# Substitutions in a nanobody modelled against dihydrofolate reductase

A loop arginine stood out at the binding site on this gammaproteobacterial dihydrofolate reductase, contacted by four CDR3 residues of the starting nanobody. All structures and binding effects were predicted computationally rather than measured.

Target: MYALIVAMTPTRVIGLRGGMPWHLPADLAWFRQNTLGKPVVMGRRTWESLGRALPGRRNIVVSRSRGFQAPGAEVVSSPEAVEALSGAAPEVMIIGGAQLYDCFLPLAQRIYLTLVHAQLQGDTRFPDTLDDRLWQERRRLEREADAKNPYPCTFLVLERRQV

Starting nanobody: EVQLLESGGGLVQPGGSLRLSCAASGRSISEFSMGWFRQAPGKGREFVATINASDDFTYYGDSVKGRFTISRDNSKNTAYLQMNSLRAEDTAVYYCAADKYRFDVSVEPSDYSYWGQGTQVTVSS

Folding the sequences together gives this model.
Amino acid sequence: MYALIVAMTPTRVIGLRGGMPWHLPADLAWFRQNTLGKPVVMGRRTWESLGRALPGRRNIVVSRSRGFQAPGAEVVSSPEAVEALSGAAPEVMIIGGAQLYDCFLPLAQRIYLTLVHAQLQGDTRFPDTLDDRLWQERRRLEREADAKNPYPCTFLVLERRQV
Amino acid sequence: EVQLLESGGGLVQPGGSLRLSCAASGRSISEFSMGWFRQAPGKGREFVATINASDDFTYYGDSVKGRFTISRDNSKNTAYLQMNSLRAEDTAVYYCAADKYRFDVSVEPSDYSYWGQGTQVTVSS
């Protein structure tokens, strides 16, 4: 099954100039905890933002660019090709960016969501409002700001409602 | 610039234990992910363990998982590798390394910018 993992502000900001407009070690730990041991699927811009393959996870990069090389990752030319590489895995993690979220959101059964409680400028937004008529909250963790984490966060696990 | 100096190597019997230390100077180790690598004669440097700068998450190479523990003490500016249940195949020069990457763990020698000179560990009966 597909799952999305994403951090966003209340206005759904997920990026600024190819990166995130925050540094939140607690969110990085949540990300690692929920992706480790699973296939991770990303676009080229997300791959470039990471700078390295994520250890302990099968890295899959979706890019139509000819000659694109991603050391430590497997490159596929389309979102459709992801199924052939990862179809045996119980959960395949879509880690961004916005175009990949948009492509995989209709197929996803679960979302690992971090709400970053901040008013921050960004140029990239999550493509959907995540209507609670479609998504059921299964887990919620609140975390206050601290010396290393300048913004409070809410960590959520959302599951697609059966209709 | 940070300088790294390993100590605590030596000769130990199979099944024994050693604790390696990596003393840092020039800069605080809190700025870095700290790693341990090892090199047996005629081989490349093998990843042993890392402790992440951001949240102290630890990650281990498969050959040492469950037997070795990486840690650090920022107040002493020192990283450690506790090696238990040592085996002959653990015989190598052990290197401490430091890397400024903060997003996730670093497991390749090329990820690390600063290196110690190494300390010899020999496991033999």
């Amino acid at each position: 099954m597909y799952a999305l993992i994403v951090a966003m502000t209340p206005t759904r900001v997920i990026g600024l100039r190819g990166g995130m407009p925050w540094h939140l070690p607690a969110d990085l730990a949540w990300f690692r905890q929920n992706t480790l041991g699973k296939p991770v699927v990303m676009g080229r811009r997300t791959w470039e933002s990471l700078g390295r393959a994520l250890p302990g996870r099968r890295n899959i990069v979706v890019s139509r660019s000819r000659g694109f090389q991603a050391p430590g990752a497997e490159v596929v030319s389309s979102p459709e090709a992801v199924e052939a590489l990862s179809g045996a895995a119980p959960e395949v993690m879509i880690i961004g960016g916005a175009q990949l979220y948009d492509c995989f959101l209709p197929l996803a059964q679960r979302i690992y969501l971090t709400l970053v409680h901040a008013q921050l400028q960004g140029d990239t937004r999550f493509p959907d409002t995540l209507d609670d008529r479609l998504w059921q909250e299964r887990r919620r963790l609140e975390r206050e700001a601290d010396a290393k984490n300048p913004y409070p966060c809410t960590f959520l696990v959302l599951e697609r409602r059966q209709v | 610039e940070v300088q790294l100096l390993e100590s605590g190597g030596g000769l130990v019997q199979p099944g024994g234990s050693l604790r390696l230390s990596c003393a840092a100077s020039g800069r605080s180790i809190s700025e870095f992910s700290m790693g341990w690598f090892r090199q047996a004669p005629g081989k490349g440097r093998e990843f042993v363990a890392t402790i992440n700068a951001s949240d102290d998450f630890t990650y281990y190479g498969d050959s040492v998982k469950g037997r070795f523990t990486i840690s650090r003490d920022n107040s002493k500016n020192t990283a450690y590798l506790q090696m238990n249940s040592l085996r002959a195949e653990d015989t190598a020069v052990y290197y401490c390394a430091a890397d400024k990457y903060r997003f996730d763990v670093s497991v390749e020698p090329s990820d690390y910018s600063y290196w110690g000179q190494g300390t010899q560990v020999t496991v033999s009966s």

Numbering is sequential along each chain, not by an antibody scheme. Each substitution was made in the nanobody and compared with the working design, the best obtained up to that point.

## F103W

F103 in CDR3 packed against target L28, F31, L50 and L54. Given tryptophan here, the nanobody was predicted to bind far worse. No reliable pose emerged, perhaps because the larger ring did not fit this hydrophobic cluster.

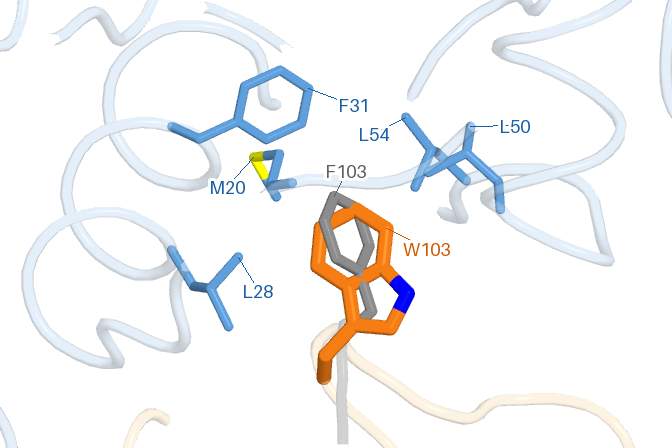
F103W near target M20, L28, F31, L50 and L54, with the old side chain gray, the new one orange and target residues blue. The close-ups each come from a single predicted structure, whose polar contacts are dashed; the description keeps to bonds found in a majority of the models.

## Y59Q

Y59 in CDR2 rested on target P55 and hydrogen-bonded to the G56 backbone. With Y59Q, the modelled grip was far weaker. The complex could not be placed confidently. Glutamine can hydrogen-bond but lacks tyrosine's reach and flat ring, which may explain the loss.

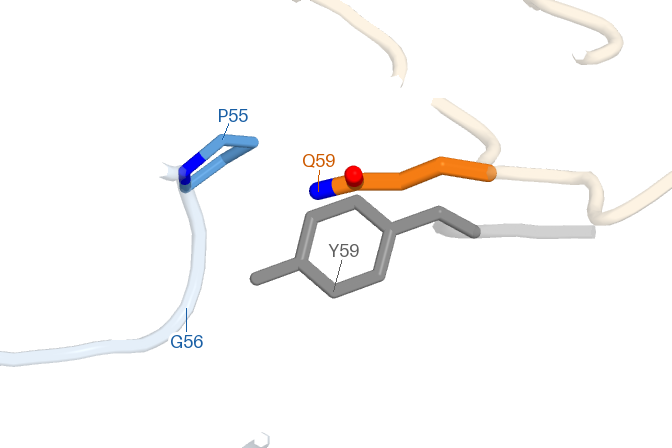
Y59Q near target P55 and G56.

## V107W

V107 in CDR3 also lay against target P55. For the V107W design, predicted association was strongly disfavored. No dependable binding mode was found; the indole may have been too bulky.

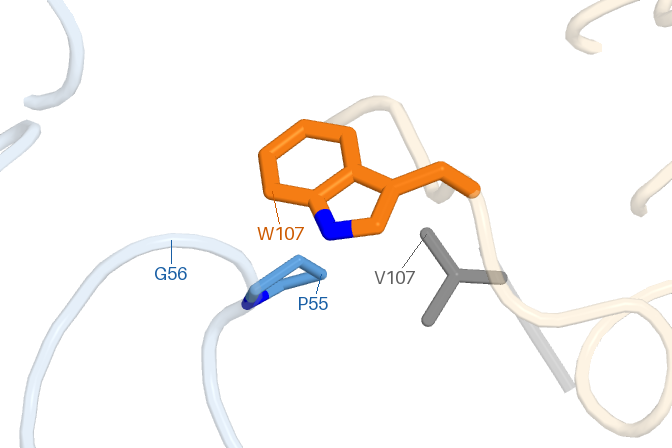
V107W near target P55 and G56.

## D55L

D55 in CDR2 formed a salt bridge with R32, on a target helix. D55L made for a far worse binder in the prediction. Its pose was uncertain, plausibly because leucine offers the arginine no countercharge.

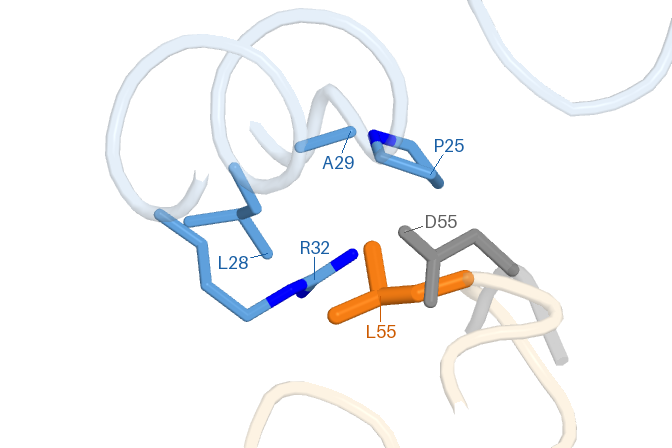
D55L, overlaid on the earlier pose, near target P25, L28, A29 and R32.

## D55Q

The same aspartate, paired with target R32, was next changed to glutamine. This design was expected to bind far worse. It too lacked a credible pose, suggesting that polarity could not stand in for negative charge.

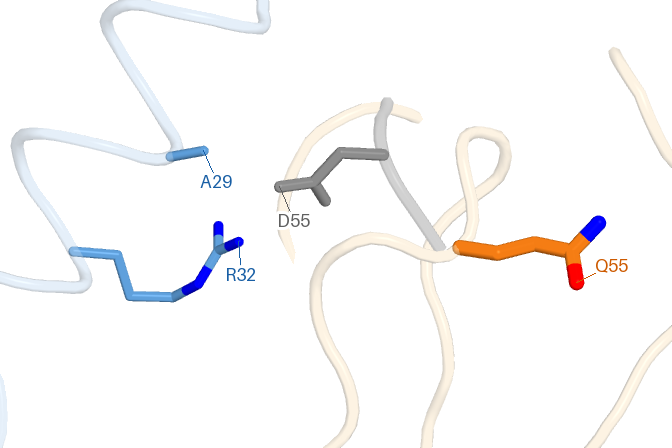
D55Q, overlaid on the earlier pose, near target A29 and R32.

## V105I

V105 in CDR3 packed against target P55. With V105I, the nanobody was predicted to grip better, and this became the working design. I105 lay against target R32 and made a backbone hydrogen bond to R52. The extra carbon probably helped it reach the aliphatic stem of R32.

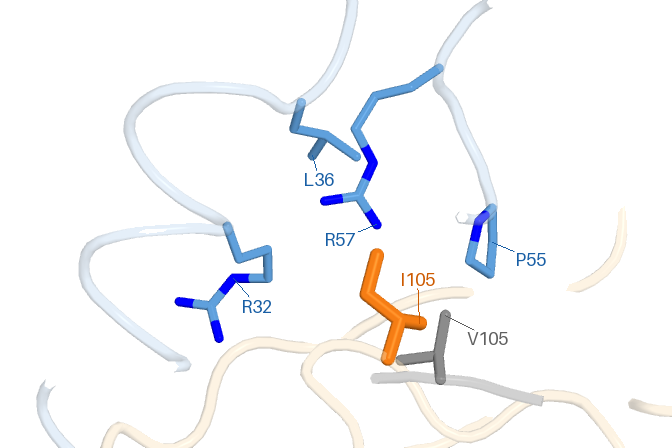
V105I near target R32, L36, P55 and R57.

## D104E

D104 in CDR3 now contacted target L28, F31 and R32 and formed a salt bridge with R57. For the D104E design, computed association was on par with the working design, which was retained.

Glutamate kept the salt bridge, lost the F31 contact and added a backbone hydrogen bond to R32. Elsewhere, binder Y59 gained packing on target G56, while binder S30 lost its backbone hydrogen bond to target K148. The conserved charge may explain the even result.

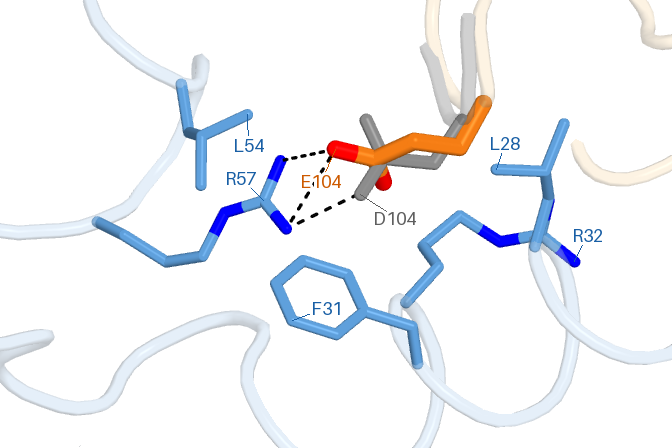
D104E near target L28, F31, R32, L54 and R57.

## Y101W

Y101 in CDR3 lay against target H23, P25 and K148 at this stage. Y101W made for a far worse predicted binder.

The pose shifted, with W101 packing on target L50 and R52 and hydrogen-bonding to the L50 backbone. Binder D99, D104 and S106 gained contacts, while S30, F57 and F103 lost theirs with target K148, L36 and R52, respectively. The larger ring apparently favored a poorer arrangement.

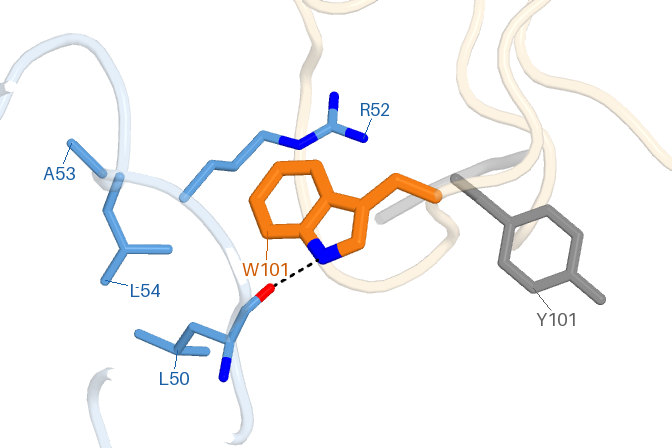
Y101W, with the old binder overlaid on the new pose, near target L50, R52, A53 and L54.

## V107P

Binder V107, still against target P55, was changed to proline. This design was expected to bind far worse. P107 kept the P55 contact, so the contacts did not explain the result; proline may have strained the CDR3 backbone.

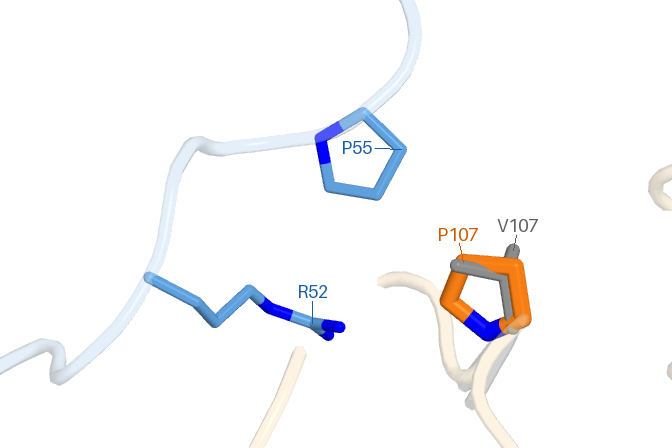
V107P near target R52 and P55.

## S54Y

S54 in CDR2 touched only P25 of the target. With S54Y, the modelled grip improved, and the substitution joined the working design. Y54 packed against target P25, A26 and A29 and hydrogen-bonded to R143. Tyrosine likely suited the spot because its ring could cover small nonpolar helix residues while its hydroxyl reached a polar partner.

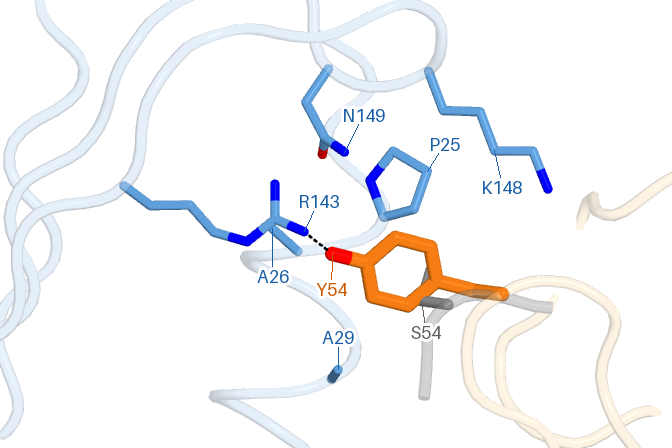
S54Y near target P25, A26, A29, R143, K148 and N149.

## F57Q

F57 in CDR2 packed against target R32 and L36. For the F57Q design, predicted association was strongly disfavored relative to the working design. No trustworthy pose remained, possibly because an amide covers these side chains less well than a ring.

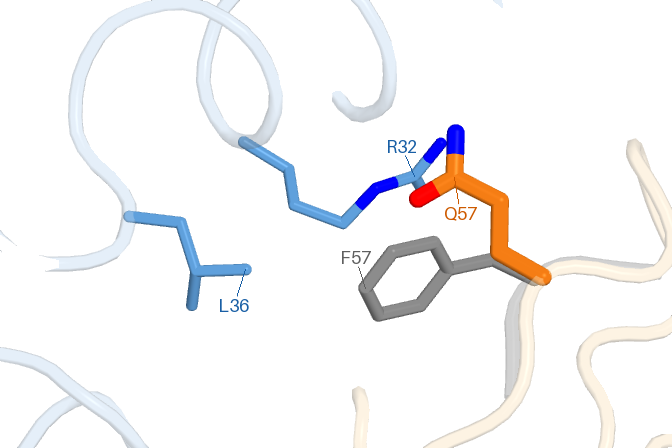
F57Q, overlaid on the earlier pose, near target R32 and L36.

## V107Q

Glutamine was next placed at binder position 107, where valine met target P55. V107Q made for a far worse binder in the model. The pose was unresolved; a flexible polar chain may have been a poor substitute for valine's compact, branched shape.

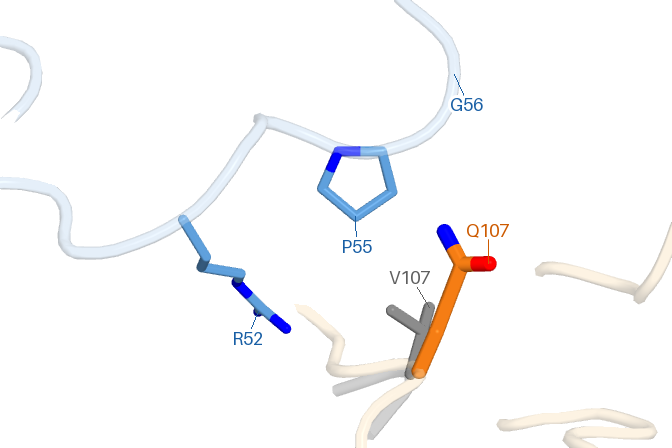
V107Q, overlaid on the earlier pose, near target R52, P55 and G56.

## A53W

A53 in CDR2 made a backbone hydrogen bond to target K148. Given tryptophan, the nanobody was expected to bind better, and the change was carried forward.

W53 packed against target P25 and K148, and binder Y54 gained contact with K148 and a hydrogen bond to N149. Binder Y101 and D104 lost their packing on target P25 and L28, respectively. The indole's broad face against the proline ring and lysine stem probably outweighed these losses.

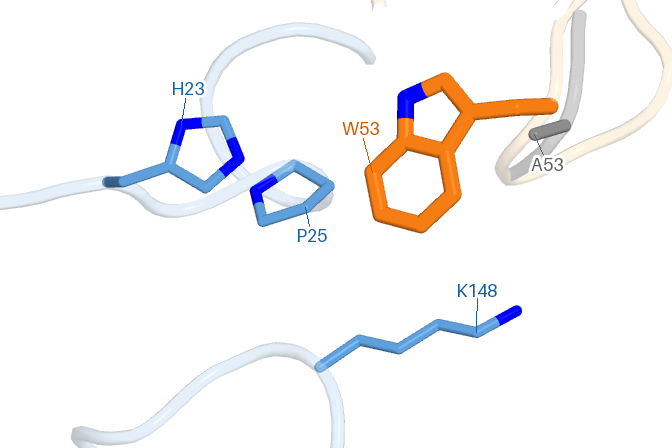
A53W near target H23, P25 and K148.

## V107H

Binder V107, the neighbor of target P55, was replaced by histidine. With V107H, the predicted grip was far weaker. No convincing pose was obtained. Together with the tryptophan, proline and glutamine results, this suggested a need for valine's particular size and shape.

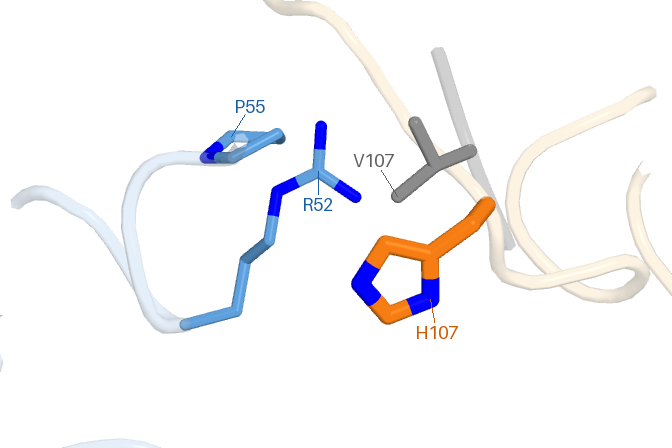
V107H, overlaid on the earlier pose, near target R52 and P55.

## E108Y

E108 in CDR3 only grazed target R52. For the E108Y design, computed association was favored, and it became the working design. Y108 packed against R52, an aromatic face apparently offering the arginine more than a loosely placed carboxylate had.

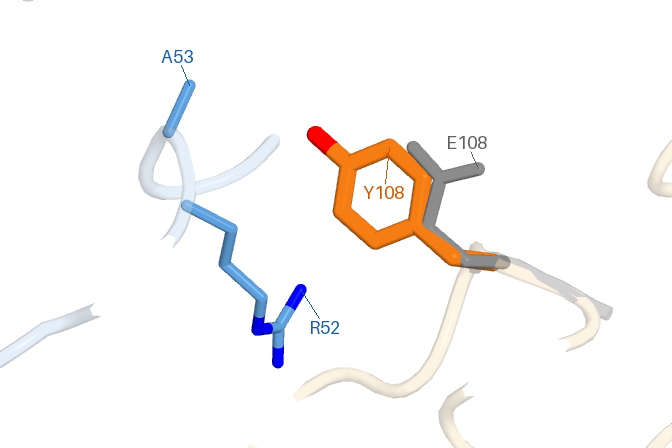
E108Y near target R52 and A53.

## Y108D

The new Y108, resting on target R52, was changed to aspartate. Y108D made for a worse predicted binder, so tyrosine stayed. Like the original glutamate, D108 scarcely reached R52, supporting the inference that packing mattered more than charge here.

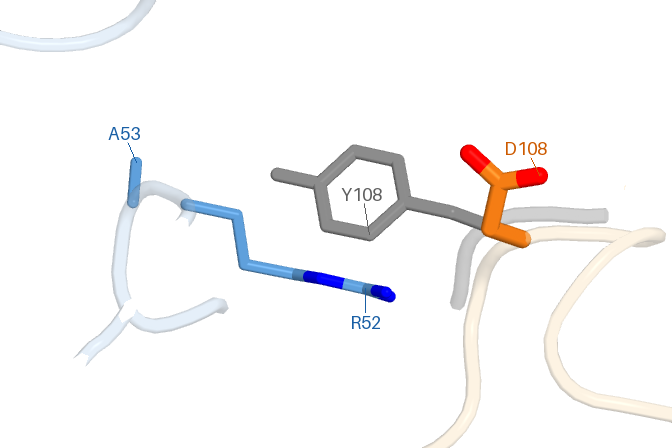
Y108D near target R52 and A53.

## F57L

Binder F57, against target R32 and L36, was changed to leucine. This design was expected to bind far worse. L57 kept the R32 contact but lost L36, and binder D104 switched its salt bridge from target R32, its partner by then, to R57. As with glutamine, the missing aromatic ring was the likely cause.

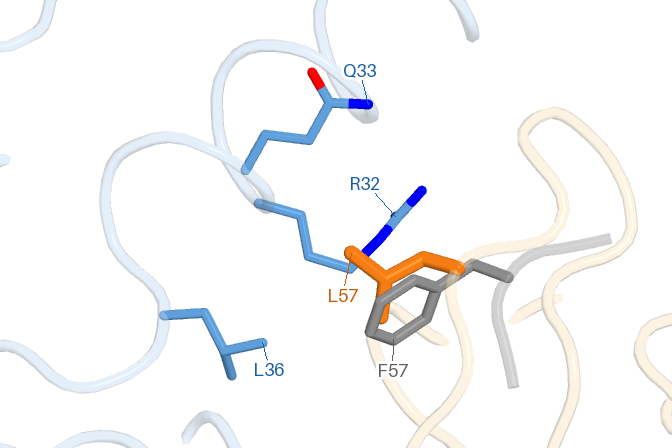
F57L near target R32, Q33 and L36.

## The resulting design

The best design carried V105I, S54Y, A53W and E108Y. It was predicted to bind far better than the starting nanobody, with a confidently modelled interface.

Final nanobody: EVQLLESGGGLVQPGGSLRLSCAASGRSISEFSMGWFRQAPGKGREFVATINWYDDFTYYGDSVKGRFTISRDNSKNTAYLQMNSLRAEDTAVYYCAADKYRFDISVYPSDYSYWGQGTQVTVSS

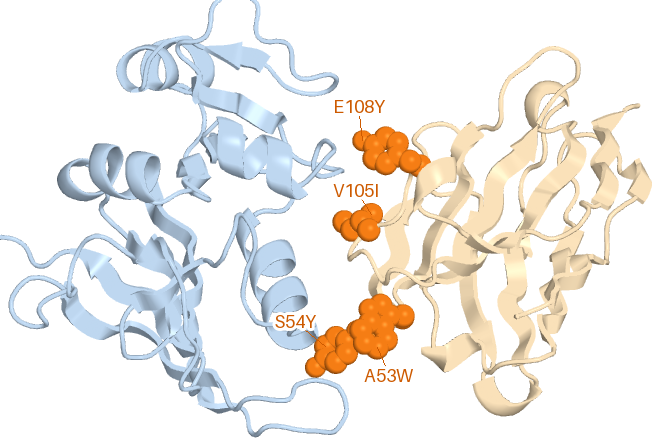
The whole final complex, with the target pale blue, the binder pale orange and side chains differing from the start as orange spheres.

## What the predictions favored

Two target arginines anchored the interface, each met by both charge and packing. R32 paired with binder D55 and D104 and lay against F57 and I105. R52 paired with binder D111 and lay against F103 and Y108. The predictions favored an acid at binder position 55, phenylalanine at 57, isoleucine over valine at 105 and tyrosine over either acid at 108. Both acids served about equally when compared at 104.

Target P55 was covered by binder Y59, I105 and V107, with valine preferred at 107 over every alternative tried. Around target P25 and K148, the models favored large aromatics at binder positions 53 and 54, the latter with a hydroxyl to reach target R143 and N149.

The predictions argued against neutralizing binder D55, removing the rings at 57 or 59, and placing tryptophan at 101, 103 or 107. Added bulk was favored where a small or loosely engaged side chain left target surface within reach.